# Design review: a minibinder against YqfC

The target was sporulation protein YqfC from Eubacteriales.

Target sequence: MTELLYEIQMHTLIGIKYGSMYAKILDDEVKGIMNLMKQSTSFYGKINKNGDCEIQGQIISLTKTIPYQAIGKIKKETVELDMHTNQGEFHIAGKGTQNEKILQLYC

Starting binder sequence: QKLEEVVEKFVKIIKRSKKGNSLELRWVLEEFVEDNGGKVSKDEFEDLAKQVKKQLSPEQKKRMRKEFEEKVKELLKKIKKKKKKQ

Modelled complex:
């Protein structure tokens, strides 16, 4: 079982949204929590030995919960995800961190 | 964020318009409400709409009108609901 923590940036047409991400990897499964835009949401999916992954989760905005699928790589030091929804597509990039303040968000 | 920044973001999203841009419009409007302390009237939303329309083509105005009206209706309901809880 591997636990990973990231500072992340989501790139949008109108700017960069900053947040954090926690991922837990066991065998070929990945799950975790993403903190973006003052929202904490869970995700889950599949991952291979090279870090290639496909995950799904949701974004909460106004009164709606909007599902997404994301494809990319989750590695020890970096994360790169292309997030797809029926209402927009976004790239997420992140760097691994051991910052205790960020870690406490997930403990 | 200032009104000018919100207008610029909204215009950018509409000009880059594809069917999938609705989520970013929601974020812009949510940030506008948040930056005004959670208190934005219908008249203030209409003023925002006027400023955005000044920078749009006739075709873009048609797309903007529908997207804006739907999202503002949702926001006004959320604002009213939040007031009742306080």

Every structure and outcome described here reflects a computational prediction of the interface, and none was measured in a laboratory.

## Helices 2 and 4 and the binder's periphery

The first variant changed glutamate 24 to isoleucine in binder helix 2. The glutamate had hydrogen-bonded to target Thr12 and the Leu13 backbone while resting against Leu13 and Phe90. Predicted binding went down relative to the starting design, which remained the baseline. The variant could not be placed reliably on the target, perhaps because isoleucine's side chain cannot form those hydrogen bonds.

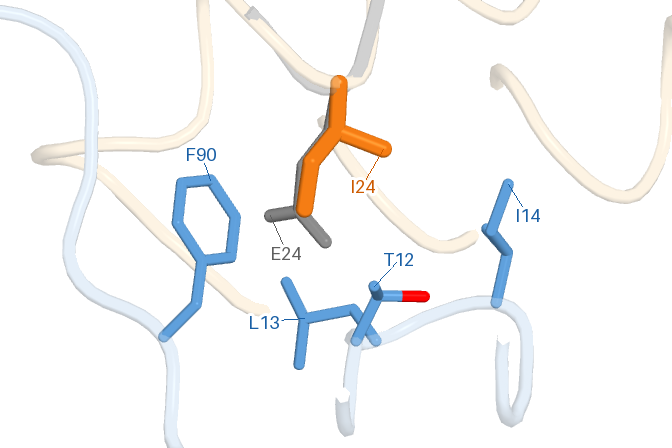
Glutamate 24 to isoleucine, with the old side chain in gray, the new one in orange, and target Thr12, Leu13, Ile14 and Phe90 in blue. The close-ups each come from a single predicted structure, whose polar contacts are dashed; a bond that most other predictions lack is treated as absent in the text.

In binder helix 4, glutamate 74 to lysine replaced a hydrogen-bond partner of target Thr63. With this substitution, the binder was expected to bind less tightly, and the baseline stood. No dependable binding arrangement emerged. A positive charge near target Lys64 may have been unfavorable.

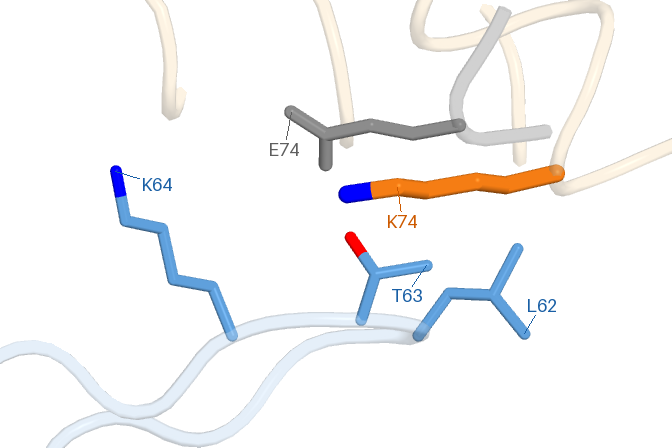
Glutamate 74 to lysine, beside target Leu62, Thr63 and Lys64.

The next variant combined arginine 16 to lysine in helix 1 with lysine 78 to tyrosine in helix 4. The old residues had lain against target Leu13 and Leu62, respectively. The pair was predicted to be strongly affinity-enhancing and entered the baseline.

Both new residues kept those partners. Binder Arg26 gained a hydrogen bond to target Gln87, and binder Glu30 one to target Thr63, although binder Glu34 lost its salt bridge to target Lys38. An aromatic ring may have covered the nonpolar Leu62 better than lysine did, but neither substitution was tested alone.

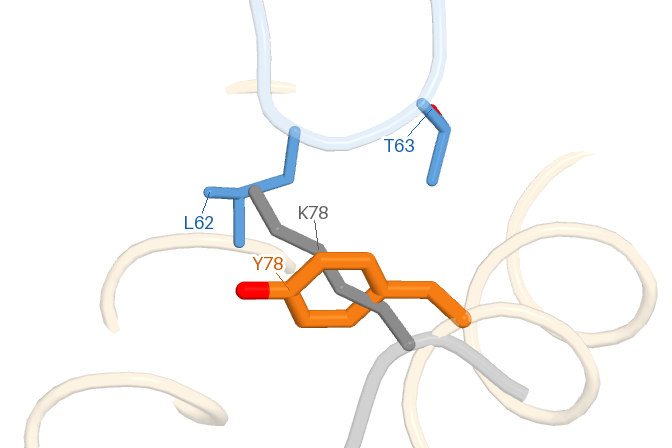
Lysine 78 to tyrosine, beside target Leu62 and Thr63.

Serine 41 to threonine altered a binder loop residue with no lasting target contact. This variant's predicted affinity stayed about level with the baseline, and serine was retained. Threonine also made no stable contact, so its extra methyl group presumably had little to act on.

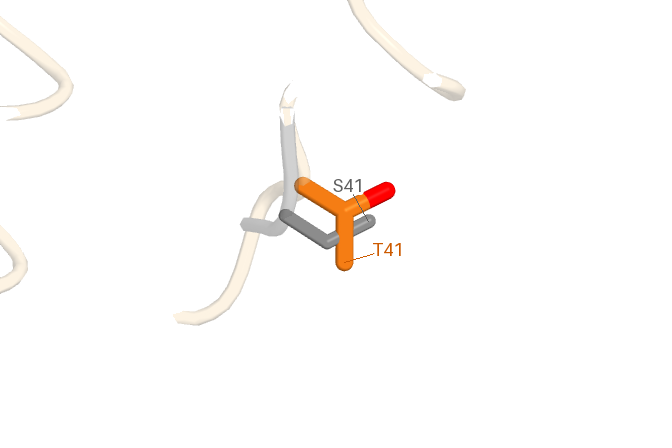
Serine 41 to threonine, with no target residue near enough to draw.

Glutamate 24 to histidine came together with glutamate 46 to glutamine in helix 3 and glutamate 74 to aspartate. Binder Glu24 had engaged target Thr12, Leu13 and Phe90, binder Glu46 had no regular partner, and binder Glu74 had touched target Thr63 and formed a salt bridge with Lys64. The substitutions improved the computed affinity, and all were carried forward.

Binder His24 lay against target Thr12 and Leu13 and hydrogen-bonded to the backbones of Leu13 and Glu89. The shorter binder Asp74 still reached target Thr63 but lost the salt bridge. Histidine's bridging of separate target segments was a plausible source of the gain, though its effect was not isolated.

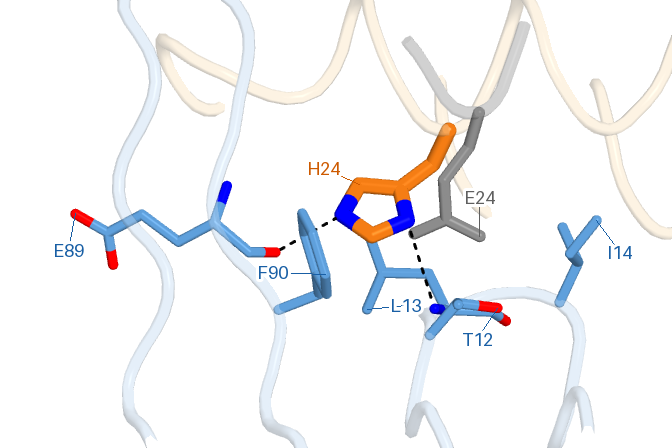
Glutamate 24 to histidine, among target Thr12, Leu13, Ile14, Glu89 and Phe90.

## The target loops around Leu62 and Gln87

Glutamate 30 to phenylalanine in helix 2 was paired with glutamate 70 to aspartate in helix 4. Binder Glu30 had hydrogen-bonded to target Ser61 and Thr63 and to the backbones of Leu62 and Thr63, whereas binder Glu70 had only grazed target Lys64. Modelled binding fell far below the baseline, and the pair was dropped.

Binder Phe30 met target Met37 and Leu62, and binder Asp70 had no steady partner. Backbone pairing with target Gln87 and Gly88 was also disrupted. Nonpolar contact probably could not replace a carboxylate that accepted hydrogen bonds from the target loop.

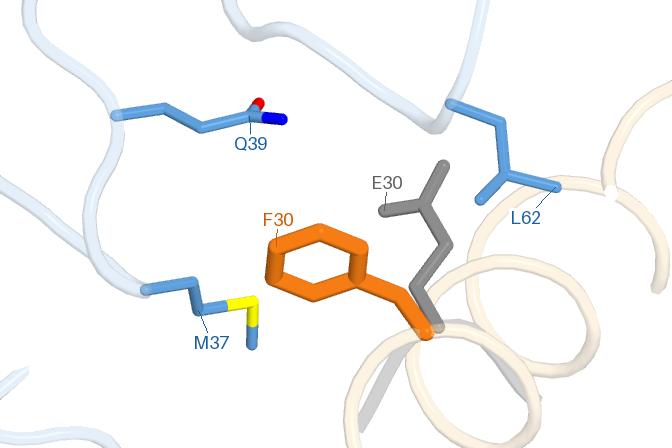
Glutamate 30 to phenylalanine near target Met37, Gln39 and Leu62, with the old binder overlaid on the new pose.

Lysine 9 to glutamine in helix 1 accompanied arginine 26 to isoleucine in helix 2. The lysine had touched target Ile14, and the arginine had hydrogen-bonded to target Thr63 while lying against the like-charged Lys64. This binder was expected to bind less tightly and was set aside. Binder Ile26 still touched target Lys64, but binder Gln9 hardly reached target Ile14. The lost hydrogen bond and packing may have outweighed any relief from charge repulsion.

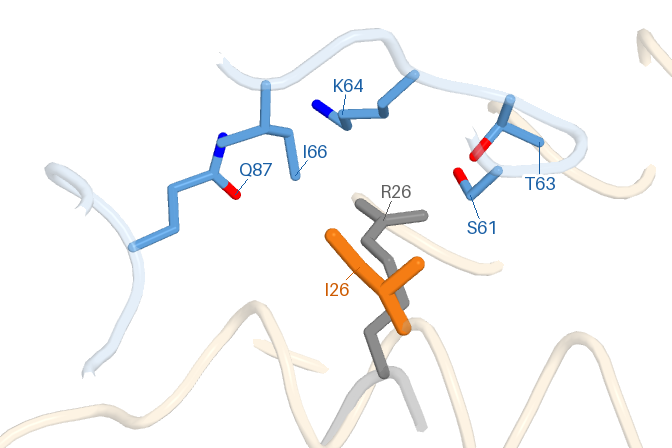
Arginine 26 to isoleucine, among target Ser61, Thr63, Lys64, Ile66 and Gln87.

Glycine 20 to proline and serine 22 to alanine changed the loop before helix 2 and the start of that helix. The old residues had made backbone-to-backbone hydrogen bonds with target Gly88 and Gln87, respectively. The pair was predicted to be affinity-reducing and was not kept. Neither new residue held a target contact, and binder Leu23 lost its backbone bond to target Gln87. Proline, which is rigid and lacks an amide hydrogen, may have distorted the turn.

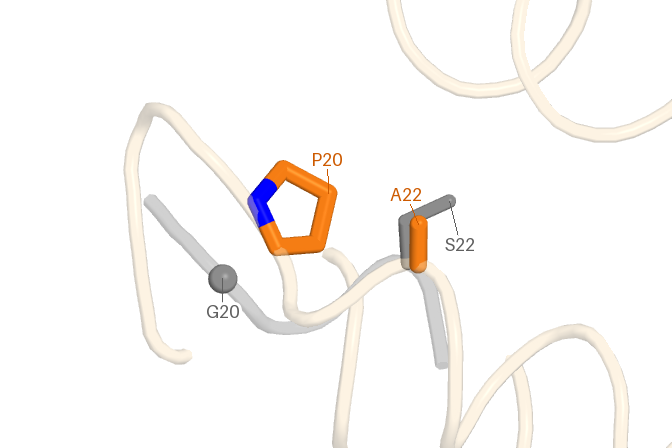
Glycine 20 to proline and serine 22 to alanine, with the old binder overlaid on the new pose and no target residue near enough to draw.

Isoleucine 13 to threonine, at a helix 1 contact with target Leu13, was combined with glutamate 30 to phenylalanine, at the hydrogen bonds to target Ser61 through Thr63. The variant's predicted affinity sank far below the baseline, which was unchanged. Binder Thr13 only brushed target Leu13 and Ile14, while binder Phe30 merely rested on target Leu62. Backbone pairing with target Gln87 and Gly88 was lost again. The repeated result pointed to the shared substitution at position 30.

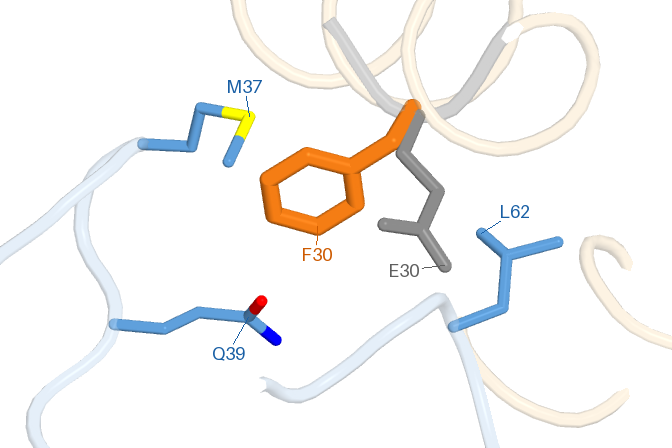
Glutamate 30 to phenylalanine beside target Met37, Gln39 and Leu62, with the old binder superposed on the new pose.

Tyrosine 78 to valine shrank the helix 4 side chain that covered target Leu62. Computed affinity was roughly conserved, and tyrosine stayed in the baseline. Valine reached the same leucine, suggesting that nonpolar contact sufficed here without an aromatic ring.

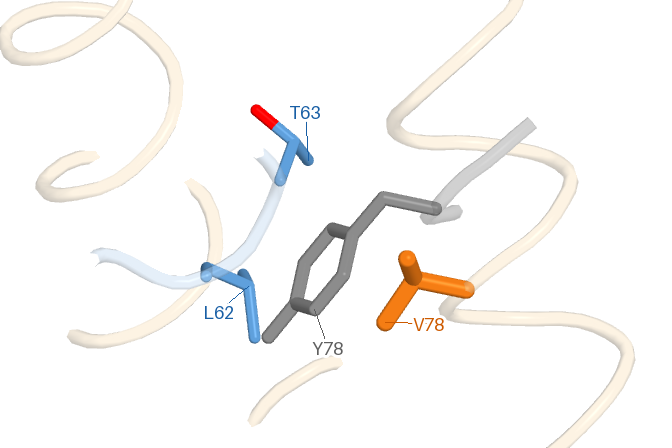
Tyrosine 78 to valine, beside target Leu62 and Thr63.

## The nonpolar surface around target Phe90

One variant joined tryptophan 27 to phenylalanine in helix 2 with aspartate 74 to isoleucine and leucine 75 to asparagine in helix 4. The tryptophan had covered target Met10, Thr12, Met37 and Phe90, and the other two had touched target Thr63. Predicted binding went sharply down, so the baseline held. The model found no trustworthy placement, leaving no contacts from which to apportion the loss.

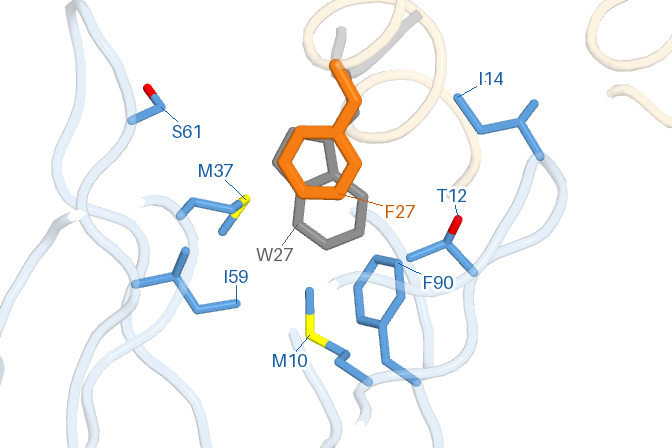
Tryptophan 27 to phenylalanine, with target residues including Met10, Thr12, Met37 and Phe90.

Lysine 16 to valine, leucine 23 to glycine and leucine 75 to valine were made together. In helix 2, binder Leu23 had nestled against target Gln87, Gly88 and Phe90. Binder Lys16 had skimmed target Leu13, and binder Leu75 had met target Thr63. The variant was expected to bind much less tightly and was discarded.

Binder Gly23 preserved the backbone bond to target Gln87 but none of the packing. Binder Val16 settled against target Leu13, while binder Val75 scarcely reached target Thr63. Glycine was the likeliest cause, since it removes nonpolar bulk and tends to loosen helices.

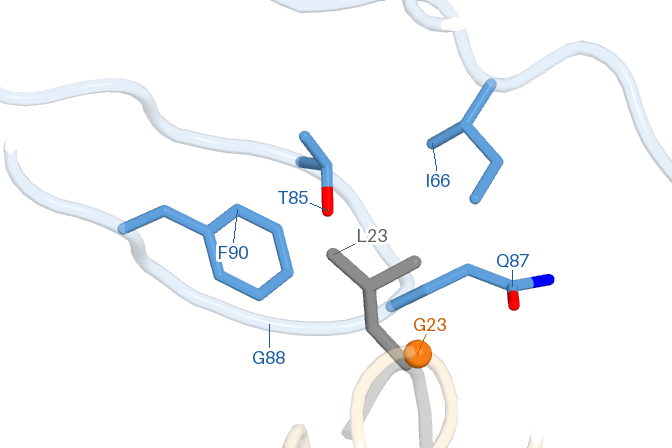
Leucine 23 to glycine, among target Ile66, Thr85, Gln87, Gly88 and Phe90.

Tryptophan 27 to leucine, made alone, replaced the ring lying across target Met10, Thr12, Met37 and Phe90. It was predicted to be affinity-enhancing and joined the baseline. Leucine retained only the Met37 and Phe90 contacts, but binder Leu23 now reached target Ile59, and binder His24 reached target Phe90. A smaller, still nonpolar side chain may have let its neighbors seat more closely.

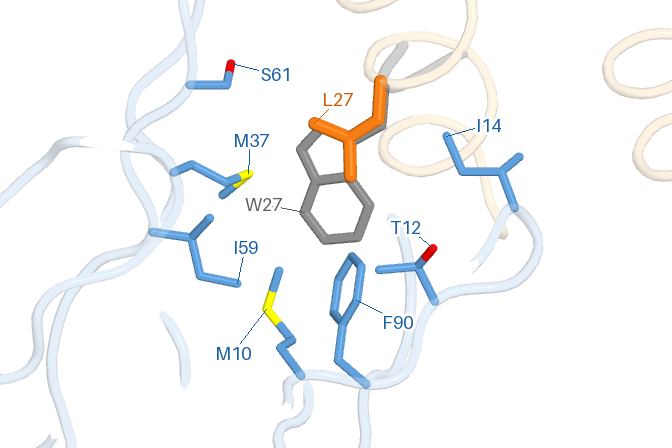
Tryptophan 27 to leucine, with target residues including Met10, Thr12, Met37, Ile59 and Phe90.

## Helix 2, its flanking loops and neighboring helices

Leucine 3 to methionine in helix 1 came with serine 22 to alanine and leucine 75 to isoleucine. Binder Leu3 had no regular target partner, binder Ser22 had touched target Gln87 and paired with its backbone, and binder Leu75 had met target Thr63. Modelled affinity stayed about level, and the variant was not adopted. The new residues reproduced these contacts, which suggested that position 22 did not need a hydroxyl group.

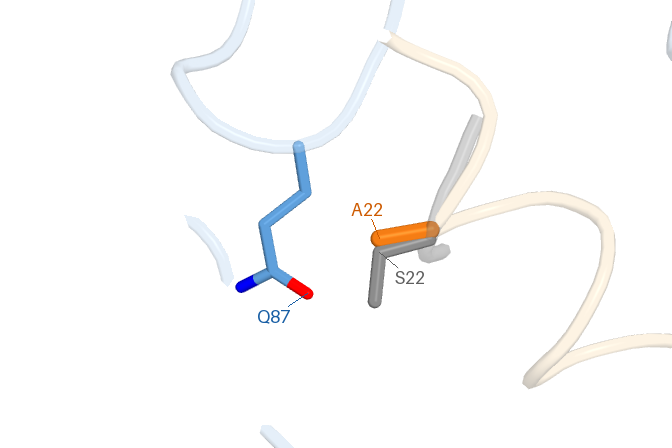
Serine 22 to alanine, beside target Gln87.

Lysine 39 to phenylalanine changed a binder loop residue that had no persistent target contact. Computed affinity was severely compromised, and lysine was kept. No reliable complex emerged, and the contacts did not explain the loss. An effect on the binder's own fold was one possibility.

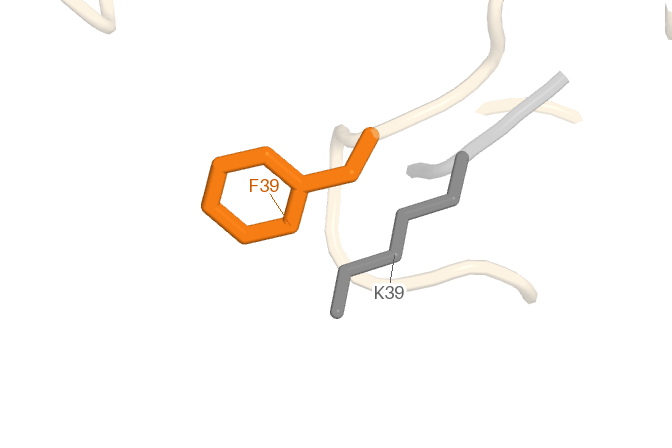
Lysine 39 to phenylalanine, with no target residue near enough to draw.

Glycine 20 to lysine was paired with serine 22 to alanine. In this baseline the loop glycine had only grazed target Gln87, while the serine had paired with its backbone. Predicted binding dropped steeply, and neither substitution was retained. The binder's placement became uncertain. Because alanine 22 had been tolerated in another combination, losing glycine's backbone freedom was the more likely cause.

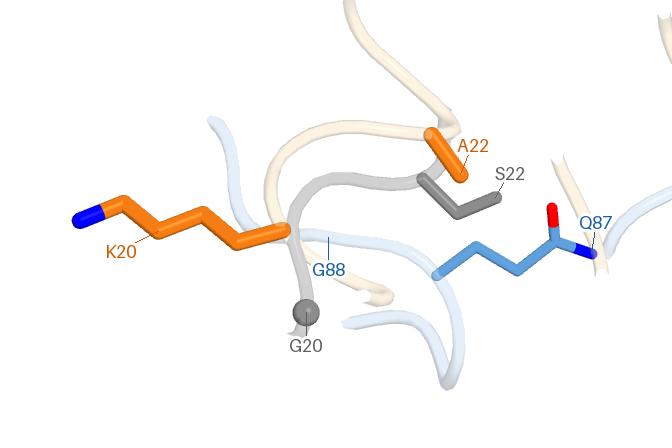
Glycine 20 to lysine and serine 22 to alanine, beside target Gln87 and Gly88.

Leucine 23 to glutamine, glutamate 30 to histidine and glutamate 34 to lysine all lay along helix 2. The leucine had contacted target Ile59, Ile66, Gln87 and Phe90. Binder Glu30 had hydrogen-bonded to target Ser61 through Thr63, and binder Glu34 had formed a salt bridge with target Lys38.

The binder was expected to bind far less tightly, and the baseline stood. No convincing bound structure resulted. Polarity on a nonpolar patch, a lost carboxylate and a reversed charge could each have contributed.

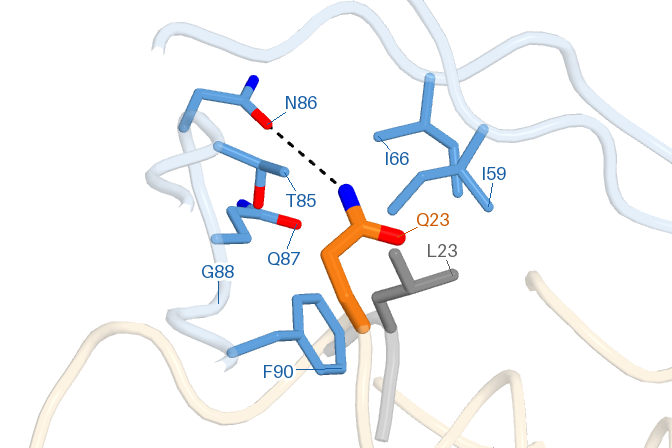
Leucine 23 to glutamine, with target residues including Ile59, Ile66, Gln87 and Phe90.

Serine 22 to alanine, at the backbone contact with target Gln87, was combined with lysine 71 to isoleucine, at a helix 4 position with no stable target partner. The pair was predicted to be roughly affinity-neutral and was not taken up. Alanine preserved the Gln87 contacts and isoleucine added none, which probably explained the flat result.

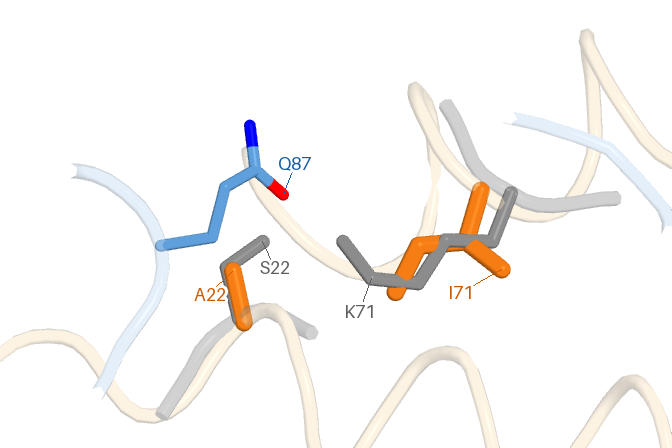
Serine 22 to alanine and lysine 71 to isoleucine, with target Gln87.

## The whole interface

The best design was the baseline established by tryptophan 27 to leucine. It also carried arginine 16 to lysine, glutamate 24 to histidine, glutamate 46 to glutamine, glutamate 74 to aspartate and lysine 78 to tyrosine. Its interface was modelled with confidence, and its predicted binding was far better than that of the starting design.

Final binder sequence: QKLEEVVEKFVKIIKKSKKGNSLHLRLVLEEFVEDNGGKVSKDEFQDLAKQVKKQLSPEQKKRMRKEFEEKVKDLLKYIKKKKKKQ

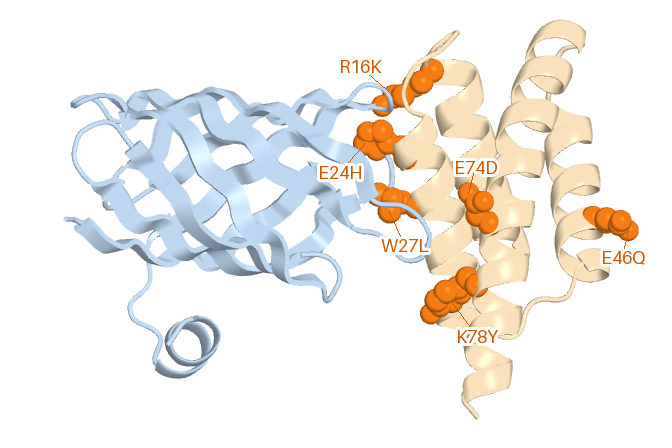
The final complex, with the target in pale blue, the binder in pale orange and side chains that differ from the start as orange spheres.

The predictions favored an interface carried by binder helix 2, with leucines at positions 23 and 27 covering target Met37, Ile59, Ile66 and Phe90. Position 24 suited a side chain able to hydrogen-bond, with histidine linking the backbones of target Leu13 and Glu89. Position 30 favored glutamate against target Ser61 through Thr63. Around them, binder Arg26 bonded to target Thr63, and binder Glu31 and Glu34 paired with target Lys17 and Lys38.

Elsewhere on the binder, the predictions favored glycine at 20, serine or alanine at 22, an acidic residue at 74, and tyrosine or valine at 78 against target Leu62. Single substitutions argued against isoleucine at 24, lysine at 74 and phenylalanine at 39. Combined substitutions, less conclusively, argued against replacing binder Gly20, putting an aromatic ring at 30, or making position 23 tiny or polar.